Side-chain changes in a nanobody directed at an acyl carrier protein

The target was the acyl carrier protein of a Rhodospirillaceae bacterium: MATGTDHQPSPDTFAALYEVIGGFNKTGTVLTPGTRFSEDLNFDSLVVMEFVAEVEDRFDISVPLNLLPDIATIADFAVALEKIVAEDRR

The starting binder was a nanobody (VHH): QVQLVESGGGLVQAGGSLRLSCAASGRLFNIKFMGWFRQAPGKEREFVAVVKWKTNRTDYAHSVKGRFTISRDNAKNTVYLQMNSLKPEDTAVYYCAVLLRPEGSQSKFYWGQGTQVTVSS

Computed backbone of the complex, before any changes:
Amino acid sequence: MATGTDHQPSPDTFAALYEVIGGFNKTGTVLTPGTRFSEDLNFDSLVVMEFVAEVEDRFDISVPLNLLPDIATIADFAVALEKIVAEDRR
Amino acid sequence: QVQLVESGGGLVQAGGSLRLSCAASGRLFNIKFMGWFRQAPGKEREFVAVVKWKTNRTDYAHSVKGRFTISRDNAKNTVYLQMNSLKPEDTAVYYCAVLLRPEGSQSKFYWGQGTQVTVSS
Repeated sequence: MATGTDHQPSPDTFAALYEVIGGFNKTGTVLTPGTRFSEDLNFDSLVVMEFVAEVEDRFDISVPLNLLPDIATIADFAVALEKIVAEDRR
Repeated sequence: QVQLVESGGGLVQAGGSLRLSCAASGRLFNIKFMGWFRQAPGKEREFVAVVKWKTNRTDYAHSVKGRFTISRDNAKNTVYLQMNSLKPEDTAVYYCAVLLRPEGSQSKFYWGQGTQVTVSS
């Protein structure tokens, strides 16, 4: 494990994210945890916000939009997402 | 058929204030976000502030947080942007935007015509 104390996103979280990203993946890029929204998927800020809105509906959560500049990869988003879901369920 | 009408732009001295308004009309099913983006000459359009319609939560770009306040009139599909402590770098065309999710479809952004905000030193 990359770190023994850090939360690793679950396979179910990645699967759900891949399904949502699939609706925006016009070039058919193979999706992996290391796939980058900007460099690999060519998402601009508007497409990212459309994607976030779909994630919010799927998980019934609110994603702080000012987090987005700190997120580069699907794995980065998955970590943030699981943290938000955990906090929302409390 | 969605229409967004902005108003309230203009010329103001640095340190001054402006209040933008945006009214949305038409087929406004399942509003997700409504708010403001801006575009300065030679730059890409950037996020400024939104209201998340379901929760009434607000989000701001870091560059405007603490100076700008977005608010919503729930009886009307209308948002306002109170812009205080304006700086020359806030000069841009400000666009109202709404993100809608029509039933059975993906979300799509709809845009107003834009209103010019010019901040002089």

The site on the target combined hydrophobic residues (Leu46, Met49, Ala53, Leu65) with acidic ones (Glu50, Glu54, Glu56, Asp57), all in helices, beside a loop bearing Asp60, Ser62, Val63 and Pro64. The nanobody met it with its CDR loops and aromatic framework residues. Numbering is sequential along each chain and follows no antibody scheme. All structures and binding outcomes here were computed, and none was measured.

1. Tyrosine in place of Asp59, with leucine in place of Phe109, yielded a binder predicted to grip far less firmly than the starting design. In CDR2, Tyr59 kept the hydrogen bond to the target's Leu65 backbone but lost Pro64. In CDR3, Leu109 still reached target Leu46 but no longer Met49 or Glu50. Either change could have been responsible, and neither was kept.

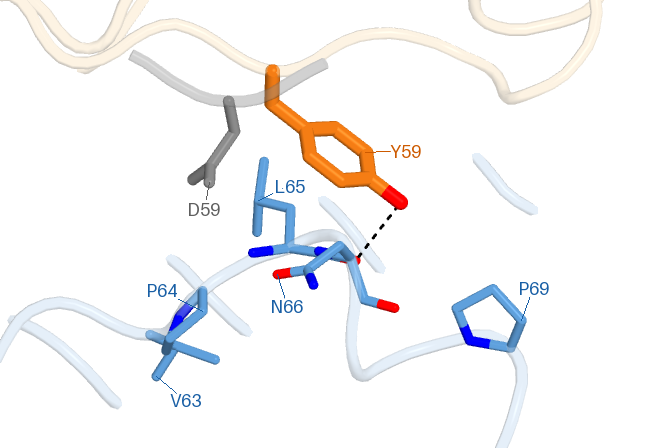
Tyrosine (orange) in place of Asp59 (gray), with target residues including Pro64, Leu65 and Asn66 in blue. These views use one predicted model apiece and draw its polar contacts as dashes; the description keeps to bonds found in a majority of the models.

2. The form with tyrosine in place of Phe33 performed better in prediction than the starting design and became the best design so far. This CDR1 ring still lay against target Met49, Ala53, Glu56 and Leu65, and now also hydrogen-bonded to Glu56. The added hydroxyl probably suited a spot where hydrophobic surface met a carboxylate.

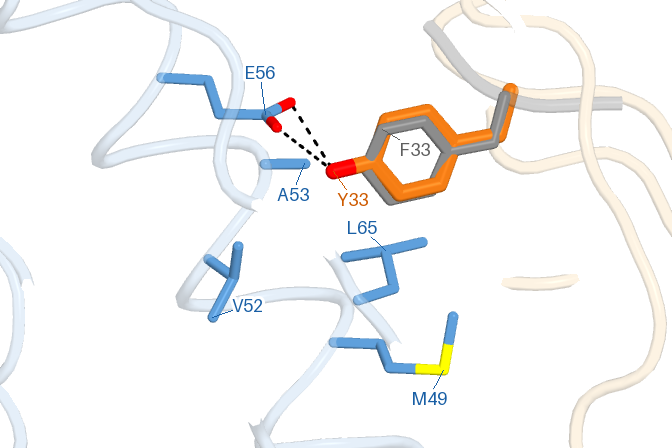
Tyrosine in place of Phe33, with target Met49, Ala53, Glu56 and Leu65.

3. Phenylalanine in place of Tyr33 was modeled with glycine in place of Ser105, and the pair appeared to impair binding. The reversion gave up the hydrogen bond to target Glu56 and the contact with Met49, while position 105 in CDR3 had no steady contact either way. Read with the previous trial, this pointed to the hydroxyl, and Tyr33 stayed.

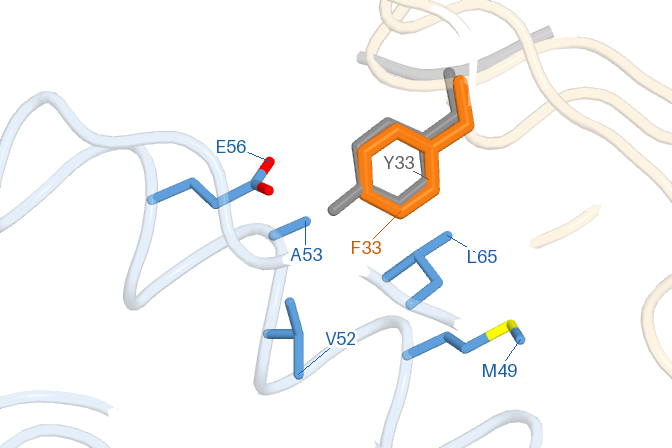
Phenylalanine in place of Tyr33, with target Met49, Ala53, Glu56 and Leu65.

4. Isoleucine in place of Phe109 yielded a binder expected to grip far less firmly than the best design so far. Isoleucine stayed beside target Glu50 but lost Leu46 and Met49. A branched aliphatic side chain was apparently a poor substitute for a broad aromatic ring on this helix.

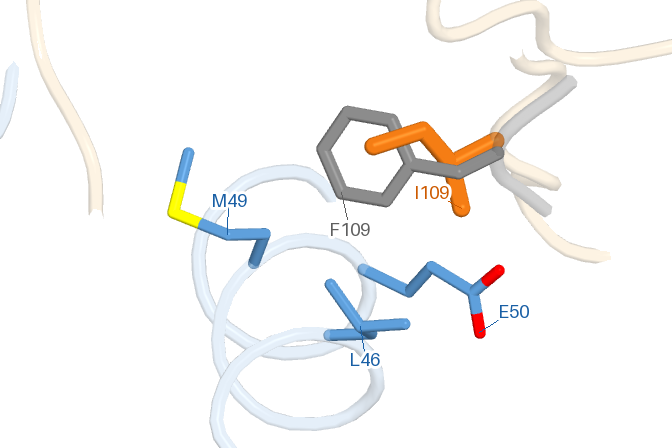
Isoleucine in place of Phe109, with target Leu46, Met49 and Glu50.

5. The form with leucine in place of Gln106 and proline in place of Ser107 was predicted to perform better, and both CDR3 changes were carried forward with Tyr33. Leu106 kept contact with target Phe24 but left Gly23. Pro107 traded serine's hydrogen bonds to target Glu54 for packing against Phe24, Glu50 and Glu54. More nonpolar contact or a stiffer loop may have helped, though neither change was tested alone.

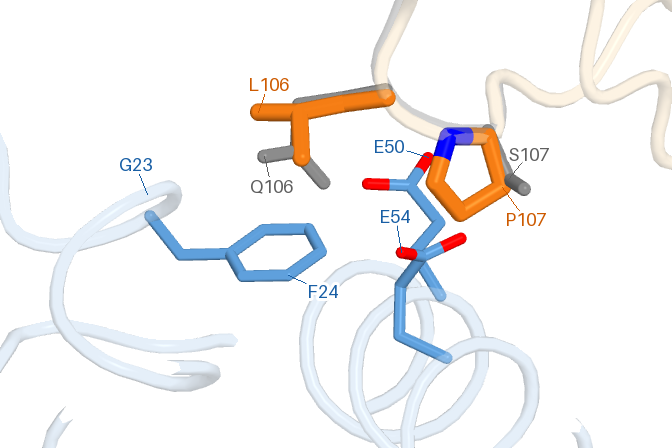
Leucine in place of Gln106 and proline in place of Ser107, with target Gly23, Phe24, Glu50 and Glu54.

6. Arginine in place of Lys52 was modeled next and appeared to impair binding. This CDR2 residue retained its salt bridge to target Glu56 and its hydrogen bond to the Val63 backbone, but lost the Ser62 hydrogen bond and the Leu65 contact. Positive charge alone seemed insufficient.

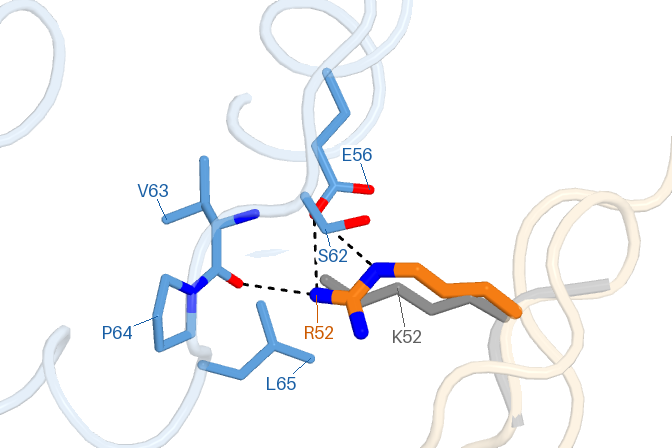
Arginine in place of Lys52, with target Glu56, Ser62, Val63 and Leu65.

7. Histidine in place of Lys108 yielded a binder predicted to grip about as firmly as the best design so far. Either side chain at this CDR3 position only grazed target Glu50, which may explain the indifference. Lys108 was retained.

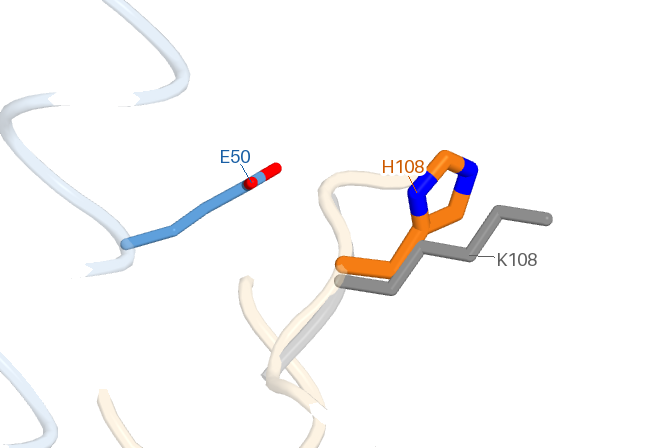
Histidine in place of Lys108, with target Glu50.

8. The form with leucine in place of Tyr33 and glycine in place of Glu103 performed far worse in prediction. Leu33 lost target Ala53 and Glu56, including the hydrogen bond, and scarcely reached Leu65. Position 103 made no lasting contact, so the missing ring was the likelier cause, although glycine might also have loosened CDR3.

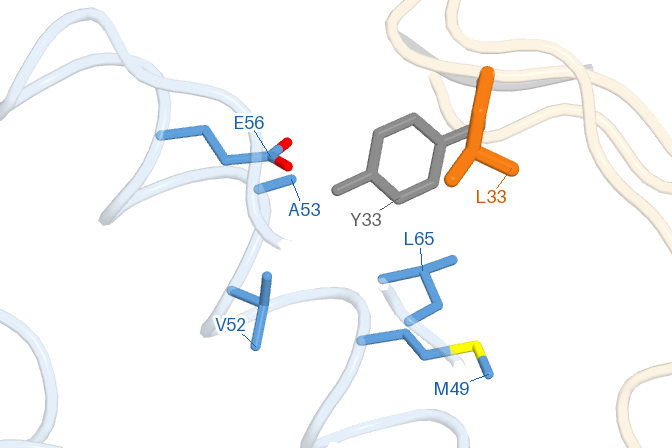
Leucine in place of Tyr33, with target Ala53, Glu56 and Leu65.

9. Asparagine was modeled in place of both Lys32 and Lys52, and appeared to impair binding. In CDR1, Asn32 replaced the salt bridge to target Asp57 with a hydrogen bond and touched Ala53. The short Asn52 merely brushed target Glu56 and Ser62, giving up the lysine's polar network. Removing positive charge opposite an acidic surface plausibly contributed, but the two effects could not be separated.

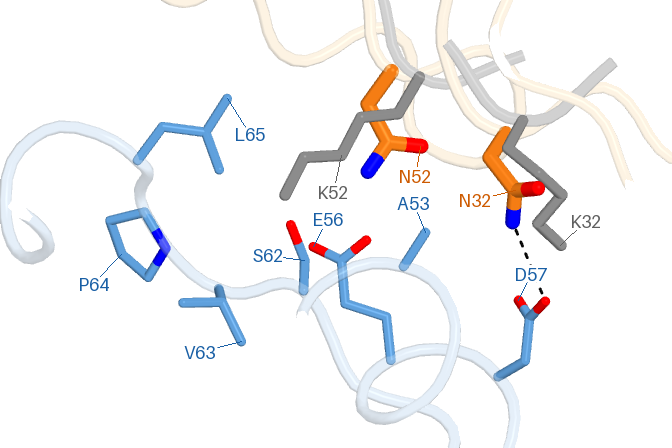
Asparagine in place of Lys32 and Lys52, with target Ala53, Glu56, Asp57 and Ser62.

10. Glycine in place of Arg57, with leucine in place of Phe109, yielded a binder computed to grip far less firmly. Gly57 in CDR2 lost contact with target Ser62. Leu109 this time kept target Leu46, Met49 and Glu50, although the binder's Tyr33 and Lys52 lost some packing. The contacts did not clearly explain so large a decline.

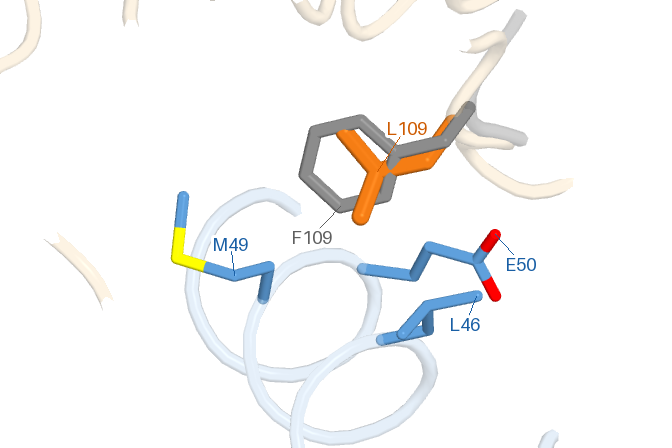
Leucine in place of Phe109, with target Leu46, Met49 and Glu50.

11. The form with tryptophan in place of Asp59 was predicted to perform far worse than the best design so far. The indole lay against target Pro64, Leu65 and Asn66 without the hydrogen bond to the Leu65 backbone, and the binder's Phe47 lost Leu65. Bulk may have crowded this edge of the site, which would also fit the tyrosine of trial 1.

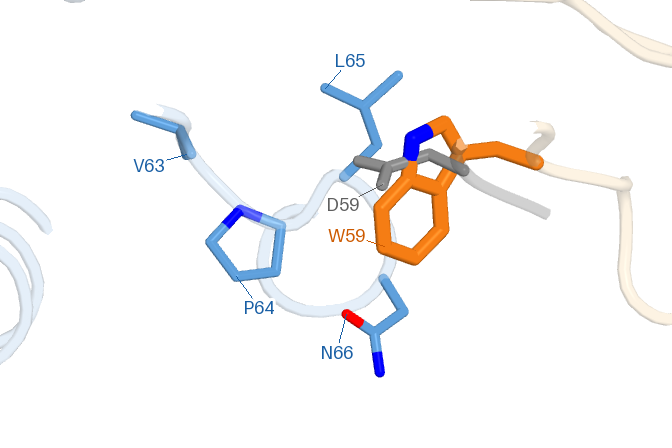
Tryptophan in place of Asp59, with target Pro64, Leu65 and Asn66.

12. Tyrosine in place of Pro107, when modeled, appeared to leave binding about the same. Tyrosine gave up target Phe24 and Glu50, reached Ala53 and Asp57, and formed hydrogen bonds to Asp57 and, through its own backbone, Glu54. Gains and losses seemed to balance, and Pro107 stayed.

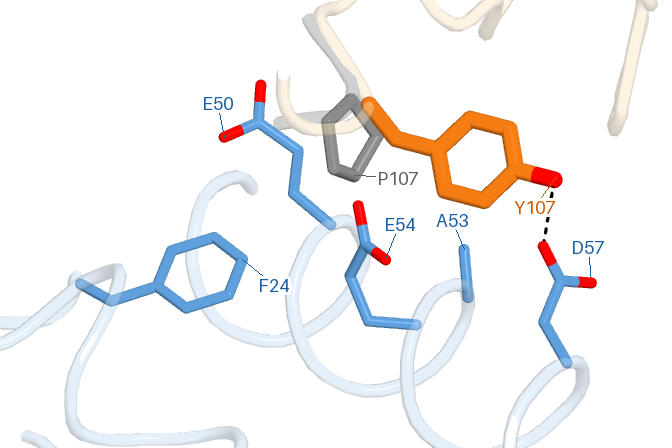
Tyrosine in place of Pro107, with target Phe24, Glu50, Ala53, Glu54 and Asp57.

13. Serine in place of Lys108, with leucine in place of Phe109, yielded a binder predicted to grip far less firmly. Position 108 remained peripheral. Leu109 kept target Leu46 and gained a backbone hydrogen bond to Glu50, but no longer rested against Met49 or Glu50. Trials 4 and 7 suggested that losing the ring mattered more.

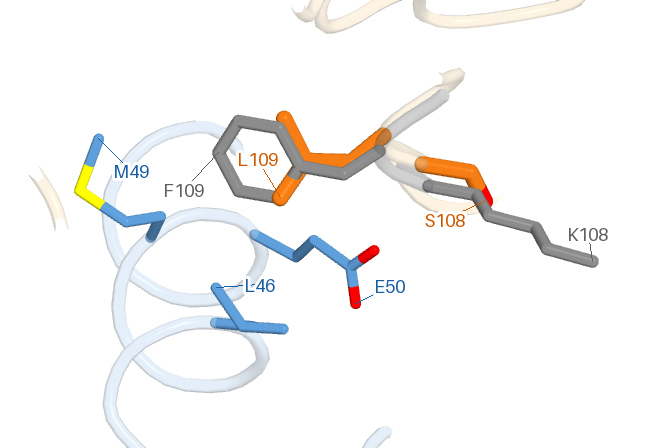
Serine in place of Lys108 and leucine in place of Phe109, with target Leu46, Met49 and Glu50.

14. The form with asparagine in place of both Lys32 and Phe109 performed far worse in prediction. Polar Asn109 made only a backbone hydrogen bond to target Glu50, abandoning Leu46 and Met49. Asn32 lost the salt bridge to target Asp57 and bonded to Glu56, with which the binder's Tyr33 lost contact. Both changes may have contributed.

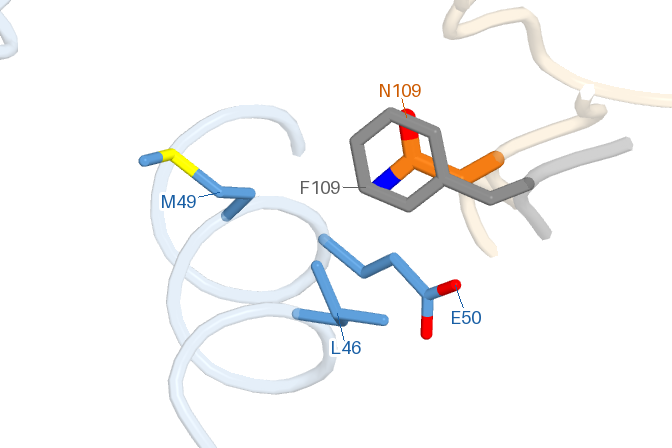
Asparagine in place of Phe109, with target Leu46, Met49 and Glu50.

15. Histidine in place of Lys32 was modeled with leucine in place of Tyr33, and together they appeared to impair binding. His32 lay against target Ala53 and Asp57, with a hydrogen bond to Asp57 replacing the salt bridge. Leu33 again lost target Ala53 and Glu56 and hardly met Leu65, consistent with a need for the ring.

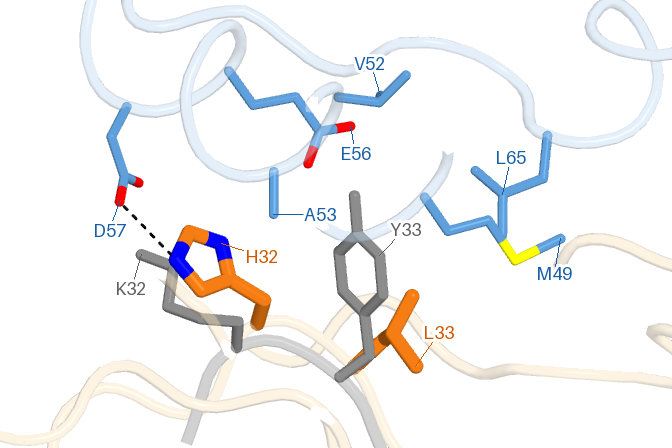
Histidine in place of Lys32 and leucine in place of Tyr33, with target Ala53, Glu56, Asp57 and Leu65.

16. Tyrosine in place of Lys52 yielded a binder expected to grip far less firmly than the best design so far. Tyrosine kept target Leu65 and the Val63 backbone hydrogen bond, but lost the Glu56 salt bridge and the Ser62 hydrogen bond. The binder's Lys54 also parted from target Asp60. Of the residues tried here, only lysine seemed to offer both the charge and the fit.

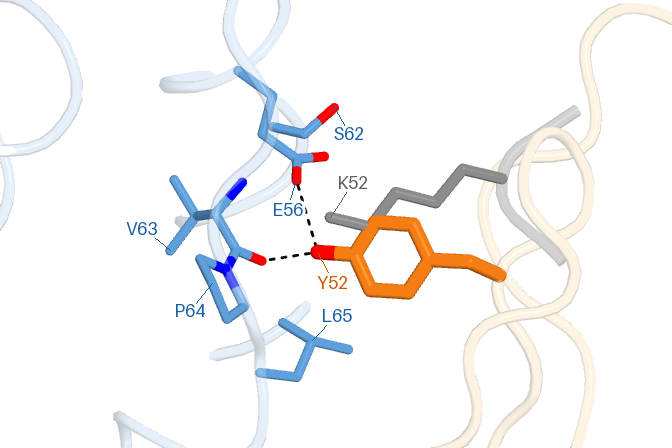
Tyrosine in place of Lys52, with target Glu56, Ser62, Val63 and Leu65.

The best design overall came from trial 5, carried Tyr33, Leu106 and Pro107, and had the sequence: QVQLVESGGGLVQAGGSLRLSCAASGRLFNIKYMGWFRQAPGKEREFVAVVKWKTNRTDYAHSVKGRFTISRDNAKNTVYLQMNSLKPEDTAVYYCAVLLRPEGSLPKFYWGQGTQVTVSS

Its interface was modeled with confidence, and it was predicted to bind far better than the starting design.

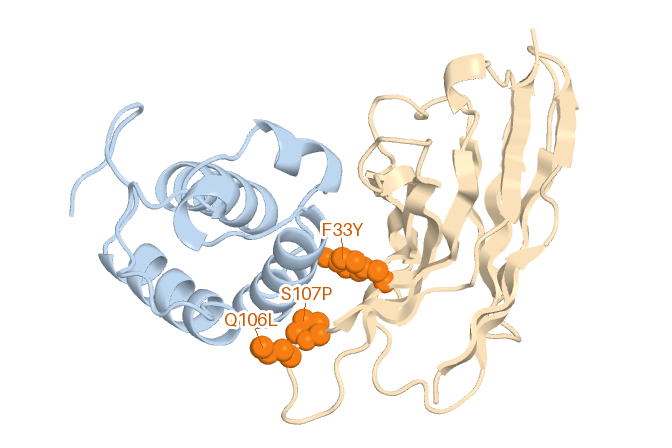
The final complex, with the target in pale blue, the binder in pale orange and the side chains changed from the start as orange spheres.

The predictions favored aromatic rings over the target's hydrophobic surface and positive charges opposite its acidic residues. The clearest preferences in the binder were phenylalanine at 109, against target Leu46, Met49 and Glu50; tyrosine at 33, hydrogen-bonded to target Glu56; and lysine at 52, linking target Glu56, Ser62 and Val63. Compact aspartate was preferred at 59, beside the target's Leu65 backbone. Leu106 and Pro107 were favored as a pair, while tyrosine at 107 and histidine at 108 were tolerated.

The binder's framework residues Phe37, Phe47 and Trp111 and the salt bridges of its Lys54 and Arg101 were never varied directly, and Lys32 never alone, so their importance remained uncertain. The predictions argued against aliphatic or small polar residues at 109, loss of the hydroxyl or ring at 33, bulky aromatics at 59, and replacement of Lys52, even by arginine.